# Nanobody variants against phosphoheptose isomerase 1

The target is phosphoheptose isomerase 1 from the Terrabacteria group.

Target sequence: MAIQEHVQSLVERYPVLEVNQSQIEETYHLFMKTIQSGGTIYMCGNGGSYSDGQHIVGELLKSFDKKRELNSRITEKLVSEYAEEGRYLADNLEAGIDSMVLGSQDAFAYAFSNDVDANLVFAQDLLTRGTEKDTLLCLSSSGNSKNVKYAAMIGKMIGMNVILLSGQQQGTIGEYTNCNILVPETETYKIQELHLPIYHCLCLAVEDSLF

Starting nanobody, numbered sequentially: QVQLVESGGGLVQAGGSLRLSCAASGITVSIDPMGWYRQAPGKQRELVAAIFRGGYTFYGDFVKGRFTISRGNAKNTVYLQMNSLSVEDTAVYYCAAYDSFNSYEELDDPENYAYWGQGTQVTVSS

Computed backbone of the complex, before any changes:
């Protein structure tokens, strides 16, 4: 199913998202650009948006709606190296899409928060890991979360794709992004409710394209 | 033993069209990502087109909508339809099959392709 069909299905279920169609499609193309170059898709956000980032990682690292078979050379080498156990690994492991939530290493996050500044945890994590091939997806209902903004600033400086998923307003974060998906809501829980079908749509579309 | 055999190259006038074919054996084109690369004299190999397992395609910037990669799974063959050819498209065109161990499909890096055809010459005259 092509991206246009995924987005059309999304809008049929959620008509209010019609205004976001072009930005959702642009985000899909930016994700595909990162994937084709061997980069990583990073997410950052606070509270429920942090959990949304984890959800996206769960949909990208392994099968979501479709079996993601290993490529034939990996399978052949596993069997060649390990025989029966290699076949078991090949039959059960899956191809994944490299992705990560920033700030997920607790020892680093607690130390940096205590020793330097809690607002810089995401930015520091991204500075250490990020390359120009990568994409940063910022999730911020207000568009103004300082720690997310600093990560967006670092992403822009490195030259990666930077995307904001927010409410009606891009806020200060949107000044540092390539693409803004601004759902037509103002209350945090309603914004997050609309974010979920969007990132499901993106994960389905990316999976269909690759697998 | 993997074999990739290109055909369909030749001499064509500017503005013309060619369809390249790559018959594969020893791999399955519907499972492994496939690509077309080209190399002009004195230049590095550059990506022309690539196709993921799922069917998503992407192209080198110079293609500008003129070329289309596709595959015929029943014939285990990959195609490159080339339209509106110009003199700058003169090169040897290679079919390649992806072979990377990472979970990403870096289809724009020729080092991730382990199997290559012998190439087919495309010559565009003015």

All structures and binding effects here are computed, not measured.

## Variant 1

Q: Binder Asn102, in CDR3, grazes target Asn71 and Ile74. What does p.Asn102Gly do?

A: The modelled interface improves, and this variant becomes the reference, the design carried forward. Gly102 forms a backbone hydrogen bond with target Gly96, and binder Ala114 meets target Arg73. Glycine's flexibility may let the loop settle closer.

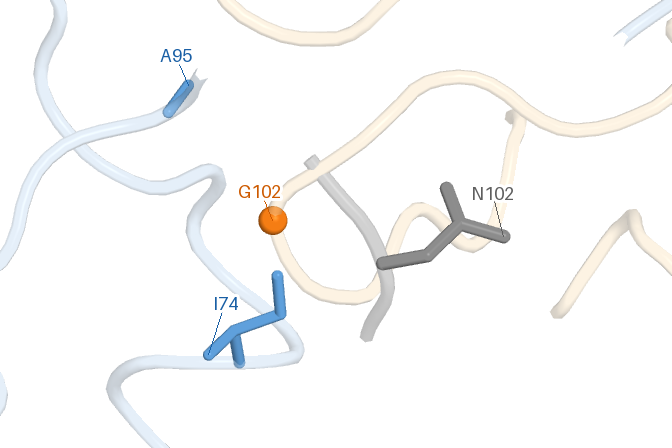
Edit p.Asn102Gly near target Ile74 and Ala95, with the old side chain gray, the new residue orange and the target blue. Only one of the repeated predictions is pictured each time, with dashes for its possible hydrogen bonds; a bond that most other predictions lack is treated as absent in the text.

## Variant 2

Q: Binder Phe52, in CDR2, rests against target Met32, Gln36 and Leu210; binder Glu105 skims target Gln36 and Gly38. How does p.Phe52Ala with p.Glu105Lys fare?

A: Predicted binding is reduced, and the reference stays. The binder cannot be placed reliably, so lost hydrophobic contact is only a possible cause.

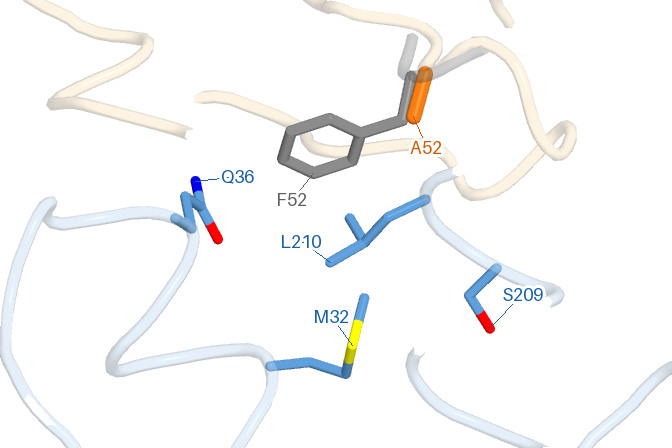
Edit p.Phe52Ala near target Met32, Gln36 and Leu210.

## Variant 3

Q: Binder Asp32 hydrogen-bonds to target Ser72, and binder Gly102 to target Gly96. What follows from p.Asp32Asn with p.Gly102Asn?

A: A large predicted loss follows, with no dependable binding geometry. Restoring Asn102 undoes the earlier gain, and neutralizing Asp32 may cost more besides.

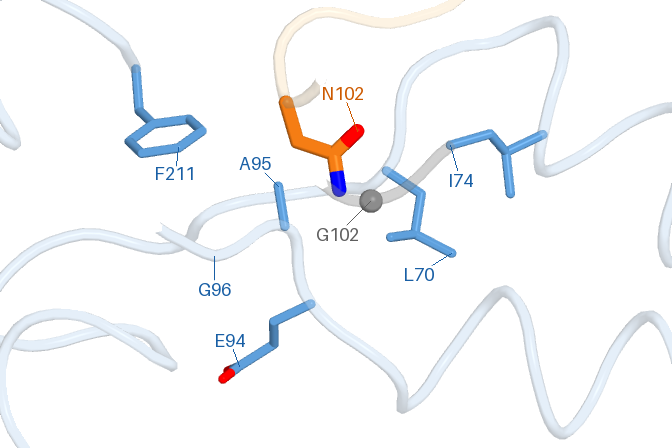
Edit p.Gly102Asn near target Ile74, Ala95 and Gly96.

## Variant 4

Q: Binder Ile27 brushes target Ser72, while binder Glu106 lies against target Ser37. What about p.Ile27Leu with p.Glu106Asp?

A: Predicted binding is essentially unchanged, and neither edit is kept. Leu27 makes no lasting contact and Asp106 still meets target Ser37, so these conservative swaps apparently disturb little.

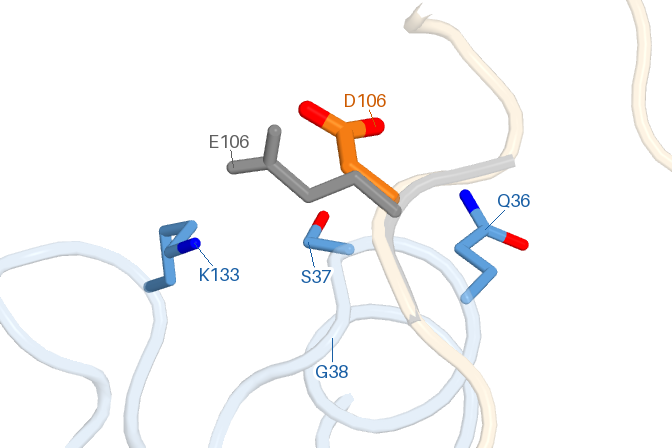
Edit p.Glu106Asp near target Ser37 and Lys133.

## Variant 5

Q: Binder Phe52 covers target Met32, Gln36 and Leu210; neighboring Arg53 touches target Phe211 and hydrogen-bonds to target Glu69's backbone. What do p.Phe52Ser and p.Arg53Ile do?

A: The modelled interface deteriorates sharply, leaving the pose uncertain. Serine offers little hydrophobic surface and isoleucine's side chain cannot hydrogen-bond; either could matter.

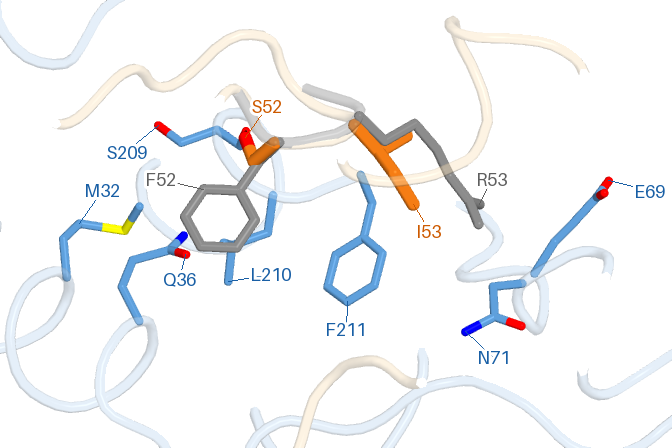
Edits p.Phe52Ser and p.Arg53Ile near target Met32, Glu69 and Phe211.

## Variant 6

Q: Binder Tyr56 contacts target Met32 and Ser209; binder Phe101 contacts target Ile74 and Lys77. How does p.Tyr56Phe with p.Phe101Leu compare?

A: It is inferior by the score, and its contacts are unresolved. Both replacements are hydrophobic, which hints that the hydroxyl at 56 or the ring at 101 matters.

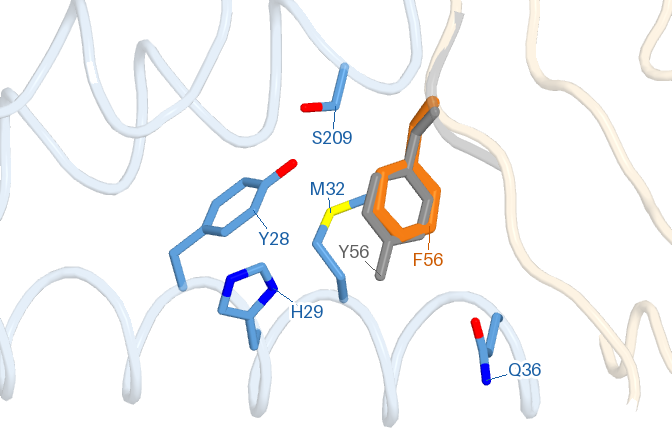
Edit p.Tyr56Phe near target Tyr28, Met32 and Ser209.

## Variant 7

Q: Binder Tyr56 sits against target Met32 and Ser209, and binder Glu106 against target Ser37. What comes of p.Tyr56Leu with p.Glu106Tyr?

A: The pair is predicted to impair binding greatly. No trustworthy pose emerges; the missing ring at 56 or added bulk at 106 may be responsible.

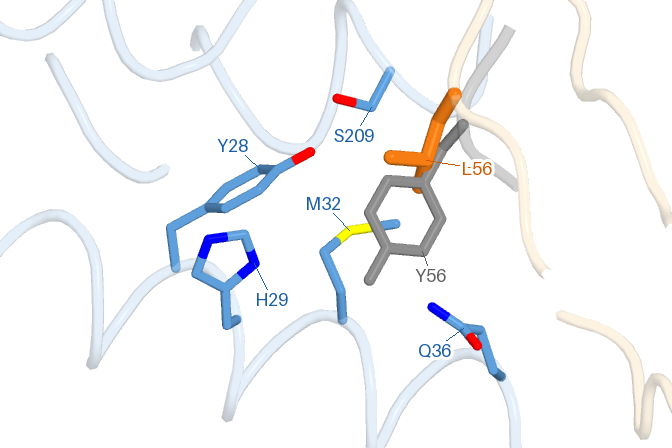
Edit p.Tyr56Leu near target Tyr28, Met32 and Ser209.

## Variant 8

Q: Binder Phe52 leans on target Met32, Gln36 and Leu210. What does p.Phe52Ala do alone?

A: Predicted binding is reduced, and placement becomes unreliable. This reference seems to need the ring, probably to cover the target's hydrophobic Met32 and Leu210.

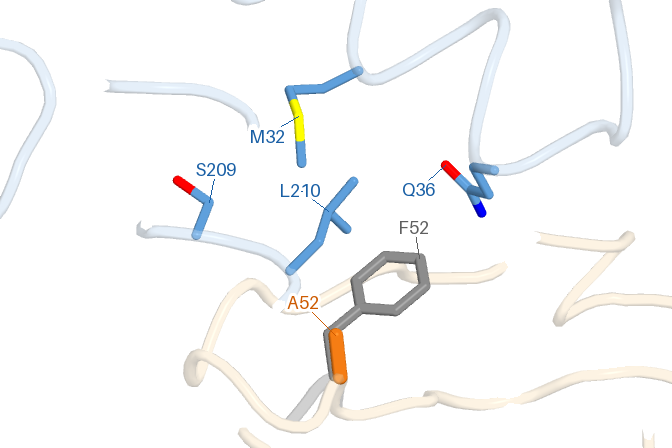
Edit p.Phe52Ala beside target Met32, Gln36 and Leu210.

## Variant 9

Q: Binder Gly54 makes backbone hydrogen bonds with target Ser209 and Leu210, as binder Gly102 does with target Gly96. How do p.Gly54Leu and p.Gly102Tyr fare?

A: They bring a large predicted loss and no settled pose. Bulky side chains plausibly keep the backbones apart at either site.

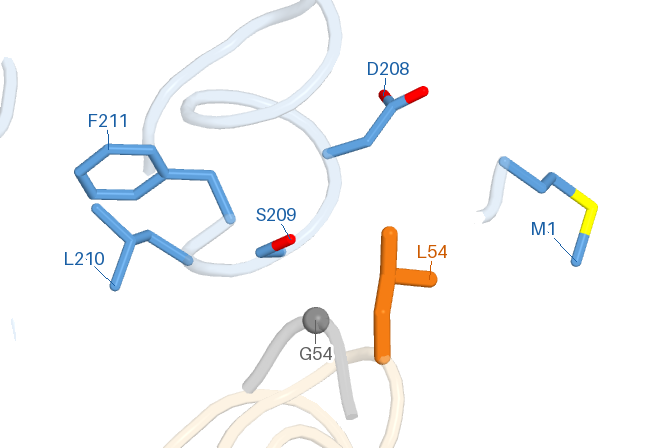
Edit p.Gly54Leu near target Asp208, Ser209 and Leu210.

## Variant 10

Q: Binder Phe101 touches target Ile74 and Lys77, and binder Ala114 touches target Arg73. What happens with p.Phe101Met and p.Ala114Asp?

A: The modelled interface deteriorates. Aspartate could in principle pair with arginine, but the pose is too uncertain to tell. Flexible methionine may replace a flat ring poorly.

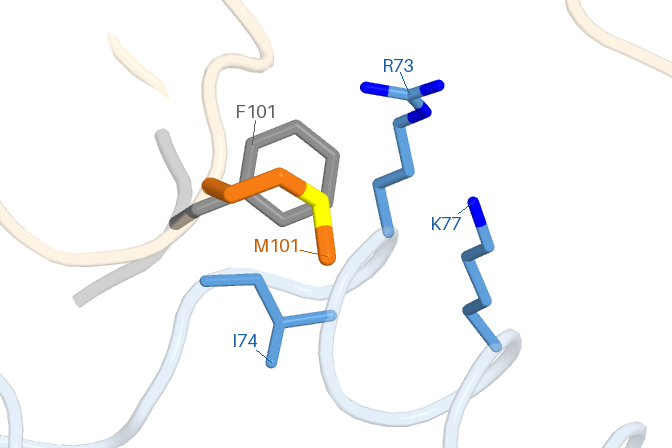
Edit p.Phe101Met near target Arg73, Ile74 and Lys77.

## Variant 11

Q: Binder Gly54 hydrogen-bonds to the backbone of target Ser209 and Leu210; binder Tyr98 grazes target Asn71. What about p.Gly54Phe with p.Tyr98Ser?

A: This variant is far inferior by the score and lacks a credible pose. Crowding at 54 is plausible, though removing Tyr98 could also unsettle CDR3.

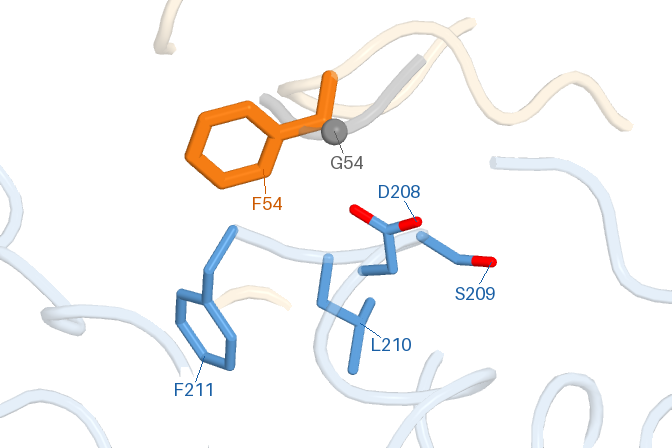
Edit p.Gly54Phe near target Ser209, Leu210 and Phe211.

## Variant 12

Q: Binder Phe52 and Phe58 both contact target Gln36, the former also reaching target Met32 and Leu210. What do p.Phe52Tyr and p.Phe58Ser do?

A: Predicted binding is greatly reduced, with the geometry unresolved. A hydroxyl may fit badly at 52, or the ring at 58 may be missed.

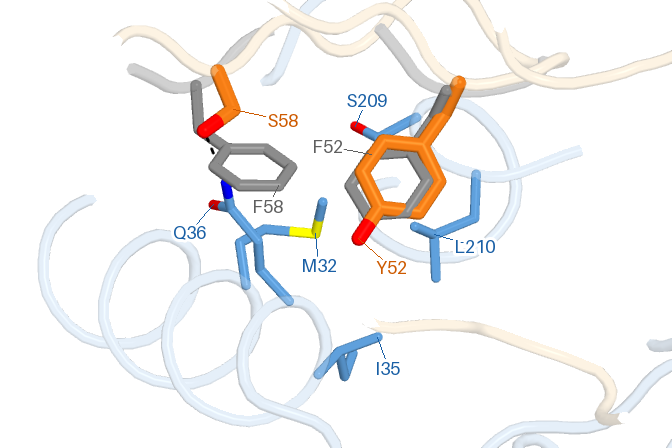
Edits p.Phe52Tyr and p.Phe58Ser near target Met32, Gln36 and Leu210.

## Variant 13

Q: Binder Phe101 rests on target Ile74 and Lys77. How does p.Phe101Asn fare alone?

A: It is predicted to impair binding. New contacts cannot be assigned, but small, polar asparagine probably suits the target's isoleucine and lysine's hydrocarbon stem less than a ring does.

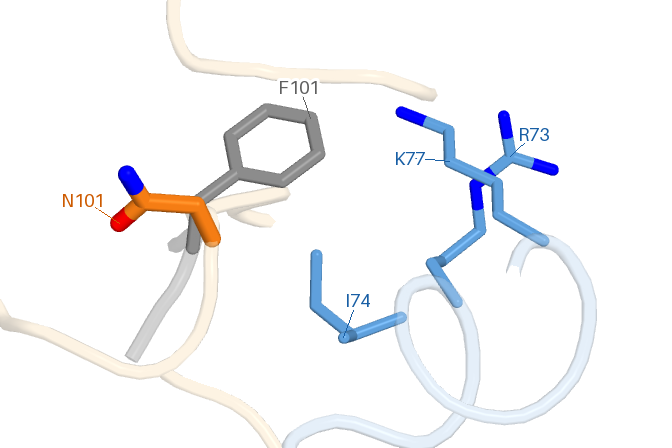
Edit p.Phe101Asn near target Arg73, Ile74 and Lys77.

## Variant 14

Q: Binder Ile31 has no consistent target contact, while binder Glu106 meets target Ser37. What follows from p.Ile31Lys with p.Glu106Gly?

A: Predicted binding is improved, and both edits enter the reference. Lys31 finds no steady partner, and Gly106 only skims target residues 35–38. Binder Asp108 now touches and hydrogen-bonds to target Ser37, and binder Phe52 reaches target Ile35. However, binder Asp32 loses its bond to target Ser72's backbone, and binder Arg53 releases target Glu69 and Phe211. Glycine may let CDR3 rearrange, but neither edit is tested alone.

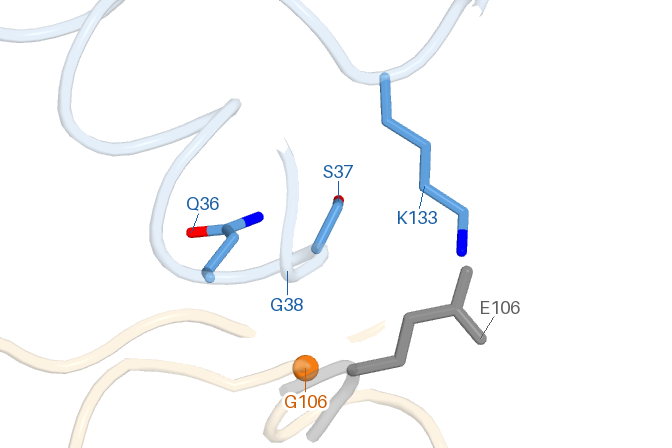
Edit p.Glu106Gly near target Gln36, Ser37 and Gly38.

## Variant 15

Q: Binder Phe58 lies against target Gln36, and binder Asp108 hydrogen-bonds to target Ser37. How does p.Phe58Ser with p.Asp108Leu compare?

A: It gives a predicted loss. Ser58 hydrogen-bonds to target Gln36 and Leu108 touches that residue, while binder Phe52 leaves target Ile35. The new contacts apparently cannot replace the old ones.

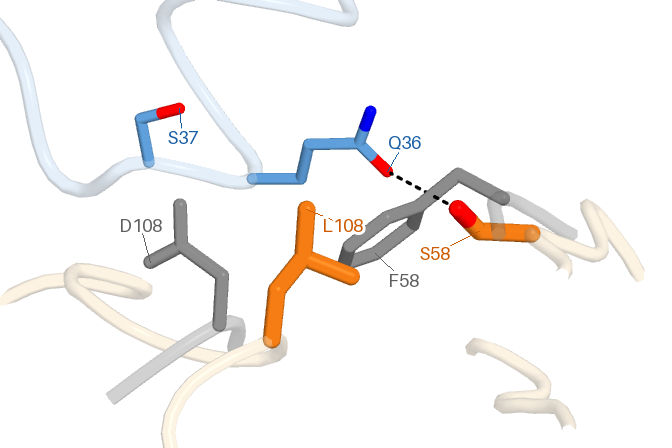
Edits p.Phe58Ser and p.Asp108Leu near target Gln36 and Ser37.

## Variant 16

Q: Binder Phe52 contacts target Met32, Ile35, Gln36 and Leu210; binder Glu105 brushes target Gly38. What do p.Phe52Ala and p.Glu105Lys do to this reference?

A: The modelled interface improves greatly, and both edits are kept. Ala52 retains only target Leu210, and Lys105 still just brushes target Gly38. Binder Leu47 meets target Gln36, and binder Arg53 regains target Glu69 and Phe211. Binder Gly54 loses its bond to target Ser209, and binder Asp108 leaves target Ser37.

The same pair brings a predicted loss in variant 2, so its effect depends on Lys31, Gly106 or both. Perhaps a more flexible CDR3 lets the binder reseat once the ring is gone; the contacts alone do not explain the gain's size.

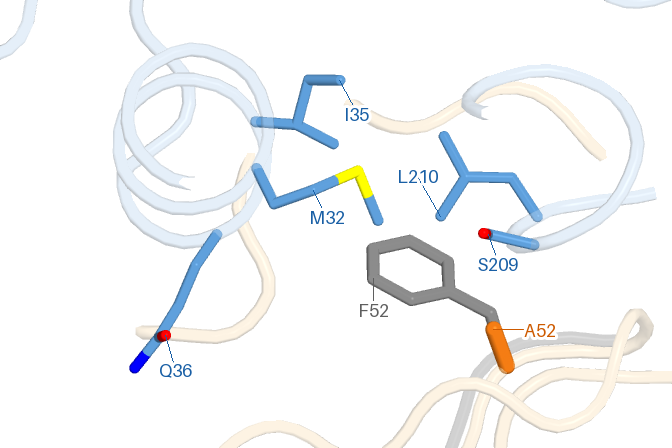
Edit p.Phe52Ala near target Met32, Ile35, Gln36 and Leu210.

## Variant 17

Q: Binder Tyr56 contacts target Tyr28, Met32 and Ser209, sharing a backbone hydrogen bond with the last. Binder Gly102 grazes target Asn71, Ala95 and Phe211. What about p.Tyr56Arg with p.Gly102Ser?

A: Predicted binding falls steeply, with no reliable pose. Arginine may suit the largely hydrophobic patch poorly, or serine may restrict the loop.

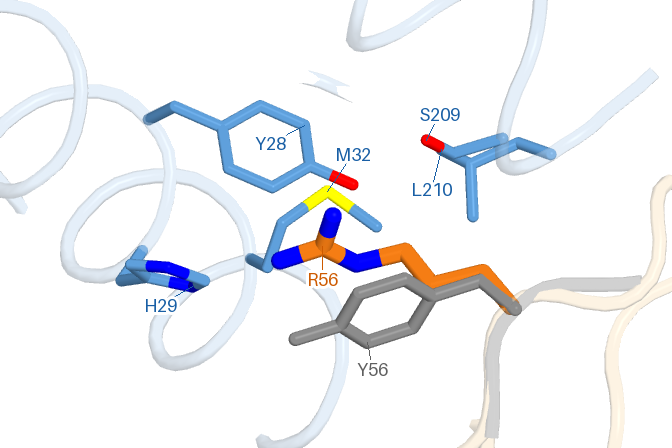
Edit p.Tyr56Arg near target Tyr28, Met32 and Ser209.

## What the predictions favor

Variant 16 is best overall and far superior to the start by the score. It carries p.Ile31Lys, p.Phe52Ala, p.Asn102Gly, p.Glu105Lys and p.Glu106Gly.

Final sequence: QVQLVESGGGLVQAGGSLRLSCAASGITVSKDPMGWYRQAPGKQRELVAAIARGGYTFYGDFVKGRFTISRGNAKNTVYLQMNSLSVEDTAVYYCAAYDSFGSYKGLDDPENYAYWGQGTQVTVSS

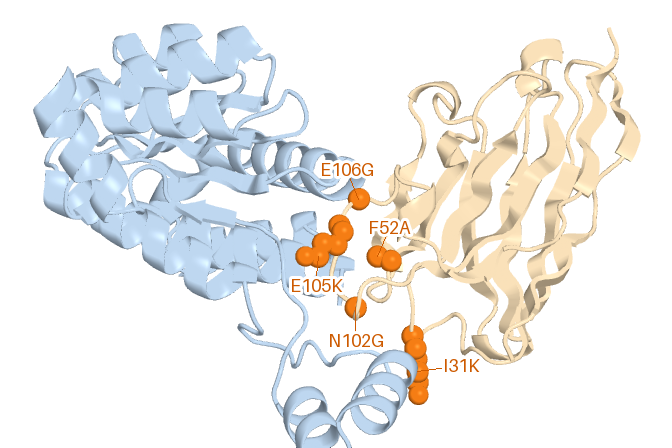
The final complex, with the target pale blue, the binder pale orange and side chains differing from the start as orange spheres.

The predictions favor aromatic binder residues against the target's helices: Phe101 on target Ile74, Tyr56 on target Tyr28 and Met32, and Phe58 on target Met32, Gln36 and Leu210. Of these, only Phe101 is tested alone.

Polar contacts complete the modelled interface. Binder Arg53 hydrogen-bonds to target Glu69's backbone, and binder Asp108 to target Gln36. Among unedited positions, binder Asp61 and Asp99 form salt bridges with target Lys33 and Arg73, respectively, while binder Tyr104 lies against target Ile35, Leu210 and Phe211.

Glycine is favored at binder position 102 and, on evidence from paired edits, at 54 and 106. Ala52 with Lys105 is favored only once Lys31 and Gly106 are present. The predictions argue against putting bulky side chains at those glycine positions, replacing the aromatic residues at 56, 58 and 101, or shrinking Phe52 without the accompanying edits.